# Reshaping a minibinder against a metallo-beta-lactamase domain

The starting design was a helical minibinder of 82 residues, lying across the strands and adjoining loops of a metallo-beta-lactamase domain-containing protein from Acidobacteriota. All structures and binding changes here were computed, and none was checked by measurement.

Target sequence: MITFDQSLSVYFNGEEIKVIHFPAGHTDGDSIIFFTTSNVIHMGDDFFSGSFPFVDLDSGGSVQGMAKNIGEIIPKISPGAKIIPGHGPISSIDDVKAYHRMLLGTTAFIQKKISARKSLAQIKKEGLPAEWKSWGEGFIKTDQWIDLVYLSLTKQKMGGRSRAH

Starting design: GIDDVLEAYRAAFRRLRKLDEPELQEAFEKMADESDFSEEEKEQFHQLWRILRRHLGSPRDVIIILILLLFLALHRRHHHHH

This is the structural model for those sequences.
Amino acid sequence: MITFDQSLSVYFNGEEIKVIHFPAGHTDGDSIIFFTTSNVIHMGDDFFSGSFPFVDLDSGGSVQGMAKNIGEIIPKISPGAKIIPGHGPISSIDDVKAYHRMLLGTTAFIQKKISARKSLAQIKKEGLPAEWKSWGEGFIKTDQWIDLVYLSLTKQKMGGRSRAH
Amino acid sequence: GIDDVLEAYRAAFRRLRKLDEPELQEAFEKMADESDFSEEEKEQFHQLWRILRRHLGSPRDVIIILILLLFLALHRRHHHHH
């Protein structure tokens, strides 16, 4: 298995292809593919342009991992790159940066509520800051995103798995 | 231009991502058969598939990469490189 710090470069038909693997983000192992000659980046399900992503917690994904991975990829994006998201229009580095700010901002907001001992139900009743409202108009709605972030932040520490073996 | 190619791929990608691996393989082979690629070029795609499979954990991801590469390769064929 190729890890995040390992990459593959393949040359084919005038194109250079670089593959970068990320640890737990959307799932427990994701790849971002750079077509460096064309200056095209396929980010797939790691990047939903302008909307909340799906994060498969049951397959080892995490919201914190996704935020970390996006932050690490941004310096590798050349300014003119065309970026193919899992959902939404063909995007630019500015769109990836906005997505990263959303991941960090909504995660930090929900963490503060957890630290203030608010329940999941109360956090959902309060909702997210208005700046994130449009992000919940895609496949993952605001309430679902709050659920995913809350569970990602708390699930790893609670250890609620069955002990029956 | 490249923008038109990428929009075509993006539209296709929304449908492709719903397919399972055998359906994706069939879609790729159909797209390749409908192209003007020679038998040598088709063999090169198969060789690339074998290389990528050794290094990527997801066969789906390999096929999706090949489809995007096919779109990019067709775009590039409009350009004379002499």

Binder helix 4 set I65, L68, L69 and L72 against a largely hydrophobic patch around target F35, while its R76 paired with target E15. Helix 3 covered target L8 and F12. Helix 1 ran past target H42 and I90, with its D3 and R17 forming salt bridges to target K82 and D45, respectively.

## 1. L52->Q and I64->A

Binder L52, in helix 3, grazed target L8 and V10, and I64, in helix 4, grazed target H42. Bearing L52->Q and I64->A, the binder was predicted to bind less strongly. Q52 held no stable contact, and A64 only brushed target I33 and F35. Losing hydrophobic bulk at either position may have loosened the fit.

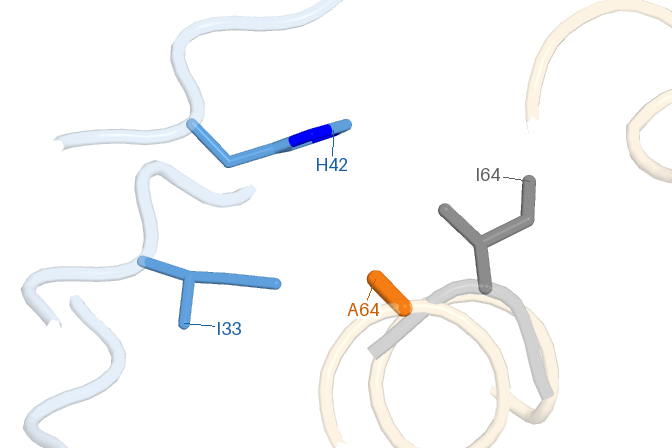
Binder I64->A near target I33 and H42, with the old side chain gray, the new one orange and target residues blue. In every panel, a dashed line is a polar contact in that particular model; a bond that most other predictions lack is treated as absent in the text.

## 2. Q44->F and I65->M

Binder Q44 rested on target F12, and binder I65 on target I33 and F35. The predicted effect of Q44->F with I65->M was a reduction in binding. F44 kept the same partner, while M65 traded target F35 for I17. Flexible methionine may fill this site less well than branched isoleucine, though neither mutation was tested alone.

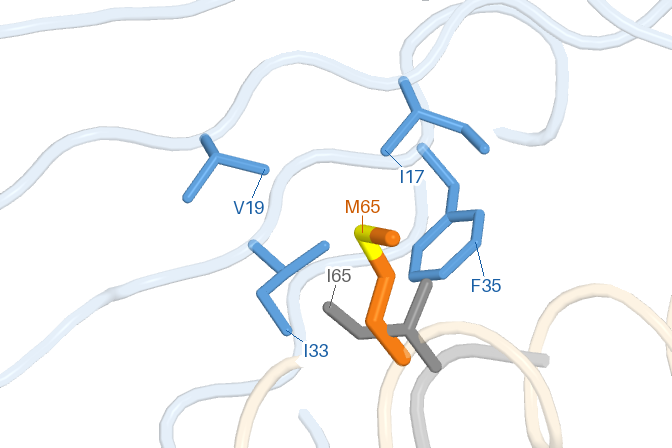
Binder I65->M among target I17, V19, I33 and F35.

## 3. L48->N and L52->A

In helix 3, L48 leaned on target F12 and L52 skimmed target L8 and V10. Once L48->N and L52->A were introduced, the modelled interaction weakened greatly. The binder could not be placed reliably, leaving its new contacts unknown. Removing both leucines plausibly stripped too much from the helix's hydrophobic face.

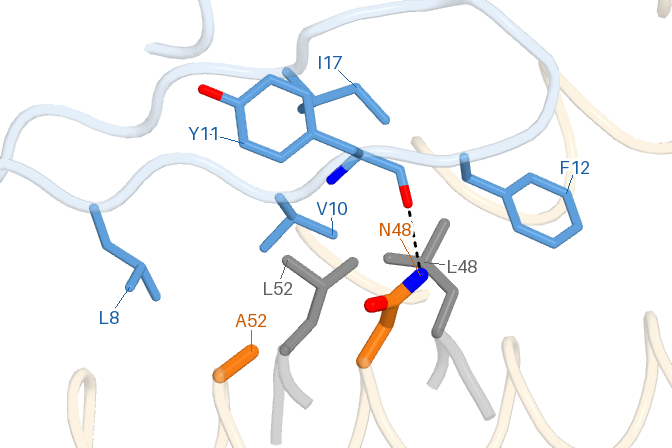
Binder L48->N and L52->A beside target L8, V10 and F12.

## 4. L56->I

The binder's loop residue L56 sat against target V19. Between the best design so far and the L56->I mutant, neither was clearly the better predicted binder, so leucine stayed. Isoleucine preserved the contact, suggesting that either shape suited this spot.

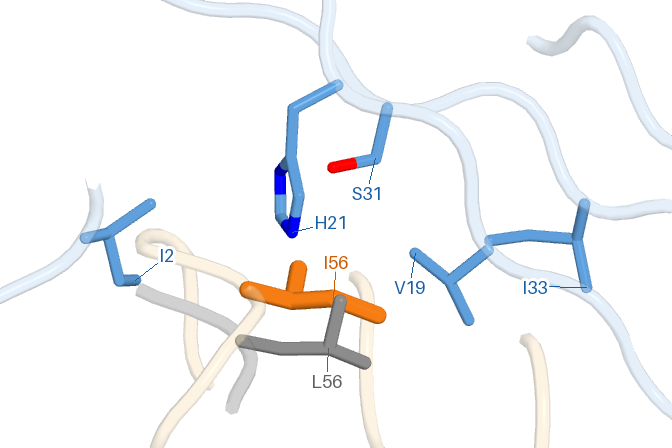
Binder L56->I near target V19, H21 and I33.

## 5. I51->V and R76->V

Binder I51 lightly touched target V10. Binder R76, besides pairing with target E15, hydrogen-bonded to target S38 and the N13 backbone. Taken together, I51->V and R76->V appeared to disfavor modelled binding. V51 remained marginal and V76 had no lasting contact, so the lost polar network was the likelier cause.

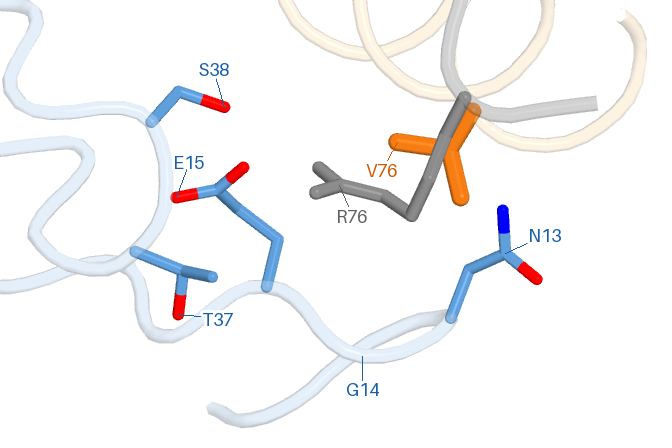
Binder R76->V beside target N13, E15 and S38.

## 6. R17->E

Binder R17 engaged target D45 and the G86 backbone. Bearing R17->E, the binder was predicted to bind about as strongly, and the mutation was not kept. Glutamate lost both interactions, and binder F13 left target H42. The arginine's bonds may have been worth little, as often happens where water competes.

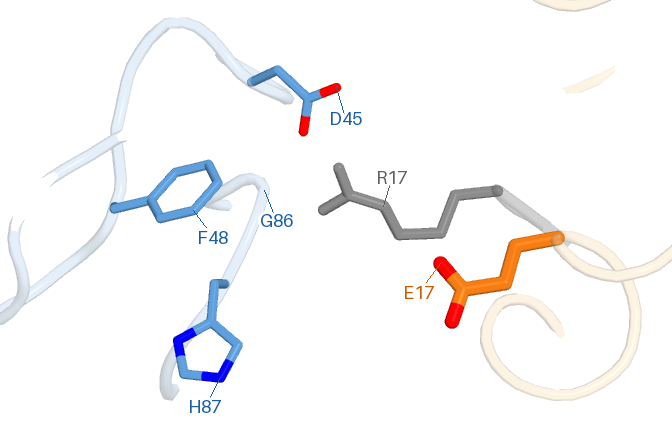
Binder R17->E near target D45 and G86.

## 7. F45->L and I51->K

In helix 3, F45 lay against target F12, while I51 scarcely reached target V10. The computed effect of F45->L with I51->K was an improvement, making this the best design so far. L45 retained target F12, binder F37 joined it there, and K51 settled onto target V10. Lysine's long hydrocarbon stem may have supplied reach, and the smaller leucine room, but their contributions were not separated.

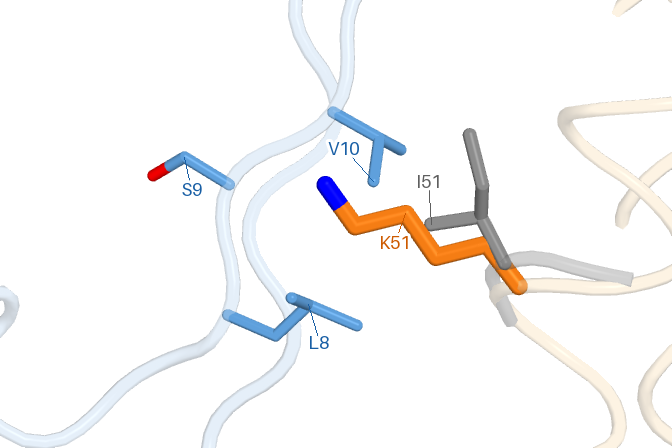
Binder I51->K beside target L8, S9 and V10.

## 8. E7->G, R10->Y and L72->F

Binder E7 brushed target I90, R10 covered target P89 and I90, and L72 met target F35 and S38. With E7->G, R10->Y and L72->F introduced, the predicted interaction weakened. G7 made no stable contact. Y10 bonded to the target G88 backbone and F72 added target V40, but binder L69 lost target F35. Glycine may have destabilized helix 1, or the new phenylalanine crowded its neighbors.

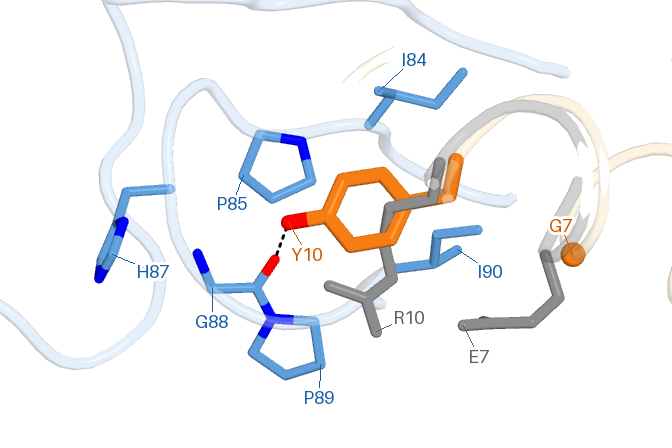
Binder R10->Y and E7->G near target G88, P89 and I90.

## 9. F13->A, L52->I and L69->F

Binder F13 contacted target H42, L52 skimmed target L8, V10 and V19, and L69 nestled among target F12, E15, I17 and F35. Against the mutant carrying F13->A, L52->I and L69->F, the best design so far was much the better predicted binder. No trustworthy binding geometry emerged. A ring may have overfilled the enclosed site at binder position 69, but no contacts were available to support that.

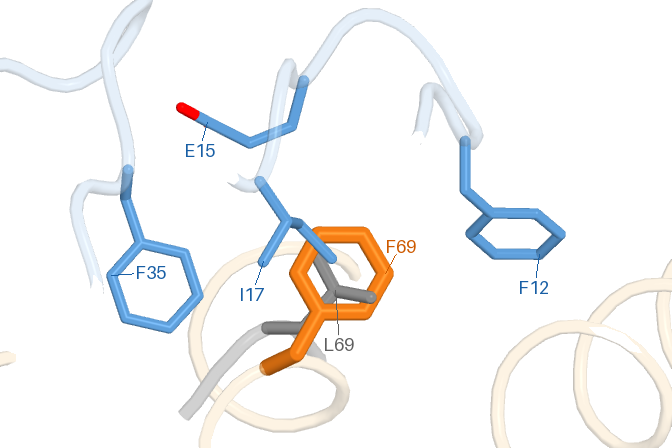
Binder L69->F among target F12, E15, I17 and F35.

## 10. R10->M and L68->W

Binder R10 lay over target P89 and I90, and L68 sat between target F35, H42 and I84. Together, R10->M and L68->W appeared to disfavor computed binding. M10 contacted target I84 and I90. W68 kept target F35 but exchanged its other partners for target V40, and binder L72 lost target F35, suggesting that tryptophan was too bulky.

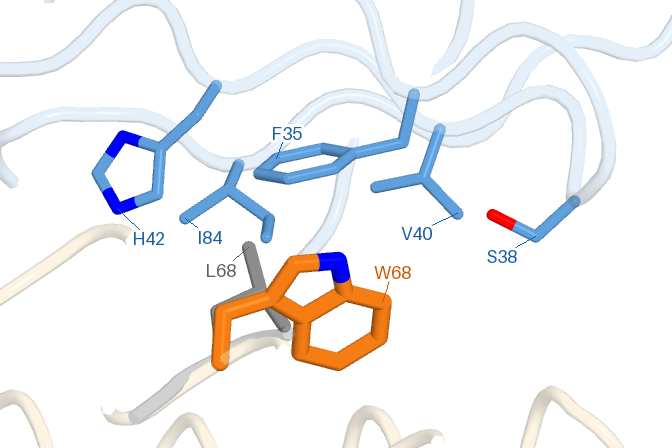
Binder L68->W among target F35, V40, H42 and I84.

## 11. L52->A

Binder L52 made only glancing contact with target L8, V10 and V19. Bearing L52->A alone, the binder was predicted to bind far less strongly. Alanine just reached target L8, while binder K51 lost target V10 and L72 lost target S38. The leucine probably helped hold the binding helices in position, which would also fit the earlier losses involving it.

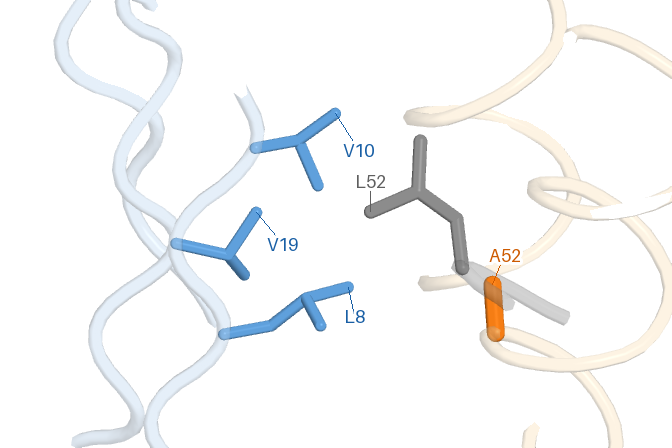
Binder L52->A near target L8, V10 and V19.

## 12. R17->Y, E41->R and I65->M

Binder R17 engaged target D45 and G86, E41 met target F12 and N13, and I65 rested on target I33 and F35. The predicted effect of R17->Y, E41->R and I65->M was a large reduction in binding. Y17 disengaged, R41 kept only the hydrogen bond to target N13, and M65 shifted to target V10 and I17. Binder Q44, K51 and H55 also lost contacts, so helix 3 may have been unseated, though by which mutation was unclear.

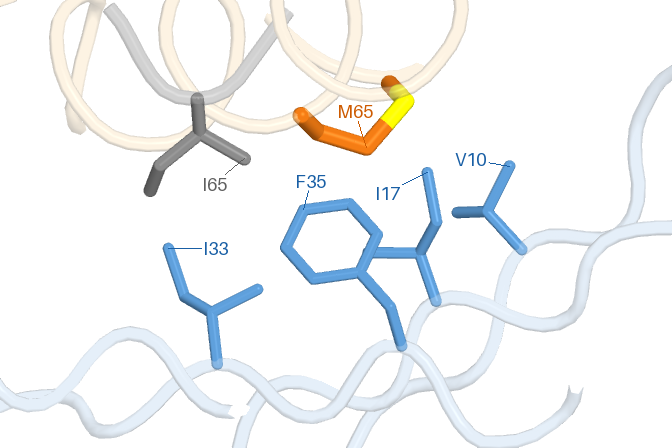
Binder I65->M among target V10, I17, I33 and F35.

## 13. R17->N, Q44->L and K51->V

Binder R17 bonded to target D45 and G86, while Q44 and K51 lay on target F12 and V10, respectively. Once R17->N, Q44->L and K51->V were introduced, the modelled interaction weakened. N17 lost contact, L44 stayed on target F12, and V51 moved to target L8. Since the arginine's bonds had seemed dispensable, suspicion fell on the helix 3 changes, perhaps valine's shorter reach.

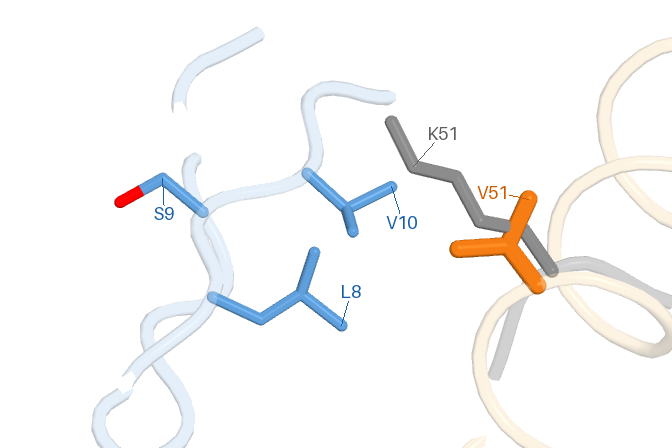
Binder K51->V beside target L8, S9 and V10.

## 14. F13->R

In helix 1, F13 leaned against target H42. Taken on its own, F13->R appeared to favor predicted binding, and it was carried forward. Arginine hydrogen-bonded to target H42 and the P85 backbone. This polar edge of the patch apparently suited a long hydrogen-bond donor better than a nonpolar ring.

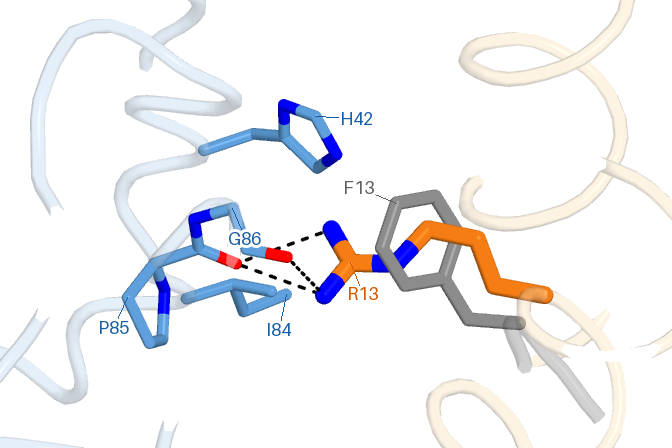
Binder F13->R near target H42, I84 and P85.

## 15. R10->M, D61->K and R76->K

Binder R10 now engaged target G88 and I90, D61 in helix 4 had no regular partner, and R76 held target N13, E15 and S38. Compared with the best design so far, the mutant carrying R10->M, D61->K and R76->K was the better predicted binder, and replaced it.

K61 bonded to the target S31 backbone and lay along target I33. M10 retained target I90, and K76 kept the salt bridge while bonding to the target G14 backbone. The new foothold at binder position 61 may have outweighed the departure of binder Y9 and R13 from target H42, but no mutant isolated it.

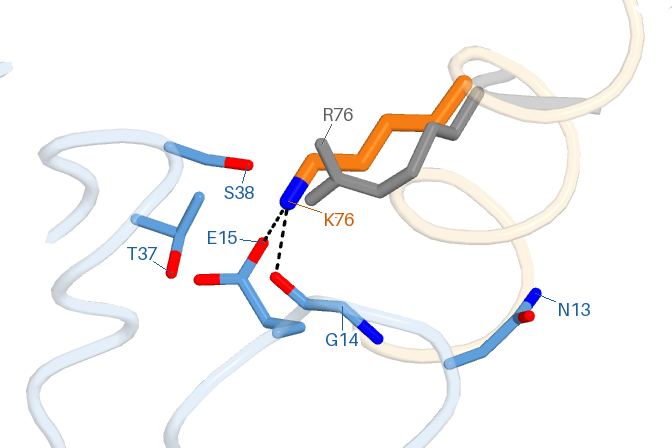
Binder R76->K beside target N13, G14, E15 and S38.

## 16. I2->V, K61->E and L68->F

Binder I2 brushed target S38 and V40, K61 held target S31 and I33, and L68 contacted target F35, H42 and I84. Bearing I2->V, K61->E and L68->F, the binder was predicted to bind less strongly. V2 remained peripheral, E61 disengaged, and F68 traded target H42 for V40. Glutamate cannot replace lysine as a hydrogen-bond donor, a plausible cause, although the larger ring may also have contributed.

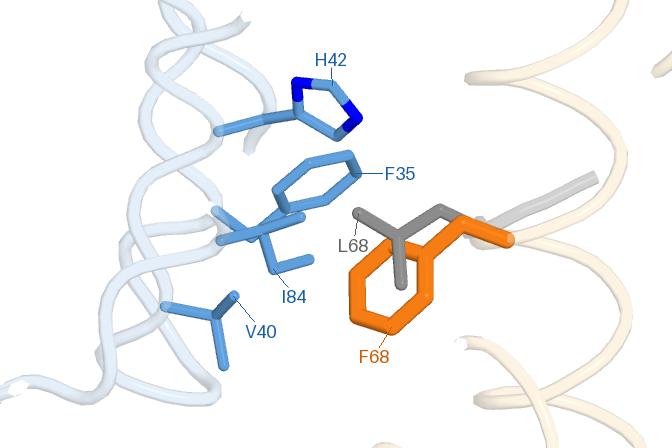
Binder L68->F among target F35, V40, H42 and I84.

## The resulting design

Mutant 15 was the best overall, carrying R10->M, F13->R, F45->L, I51->K, D61->K and R76->K. It was predicted to bind far better than the start, with a confidently modelled interface.

Final design: GIDDVLEAYMAARRRLRKLDEPELQEAFEKMADESDFSEEEKEQLHQLWRKLRRHLGSPRKVIIILILLLFLALHKRHHHHH

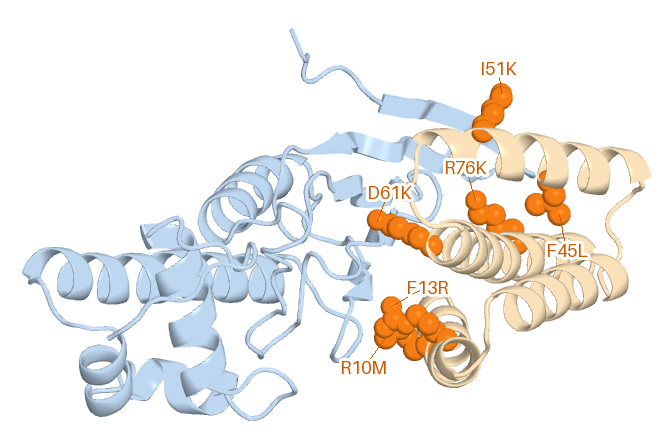
The final complex, with the target pale blue, the binder pale orange and side chains differing from the start as orange spheres.

## What this target wants

The predictions favored an aliphatic core: binder I65, L68, L69 and L72 over the patch around target I33 and F35, and binder L45, L48 and L52 toward target V10 and F12. The evidence was clearest for L52, despite its light contact.

Around that core they favored long, positively charged donors: binder R13 at the target P85 backbone, K61 at the target S31 backbone, and lysine or arginine at binder position 76 opposite target E15. Binder K51 offered a long stem to target V10. Of these, only R13 was tested alone. Binder position 17 tolerated charge reversal, and 56 accepted isoleucine.

Above all, the predictions argued against shrinking binder L52. More tentatively, from combined mutations, they disfavored aromatic rings at binder positions 68, 69 and 72, methionine at 65, hydrophobic replacements at 44, valine at 51 or 76, and an acid at 61.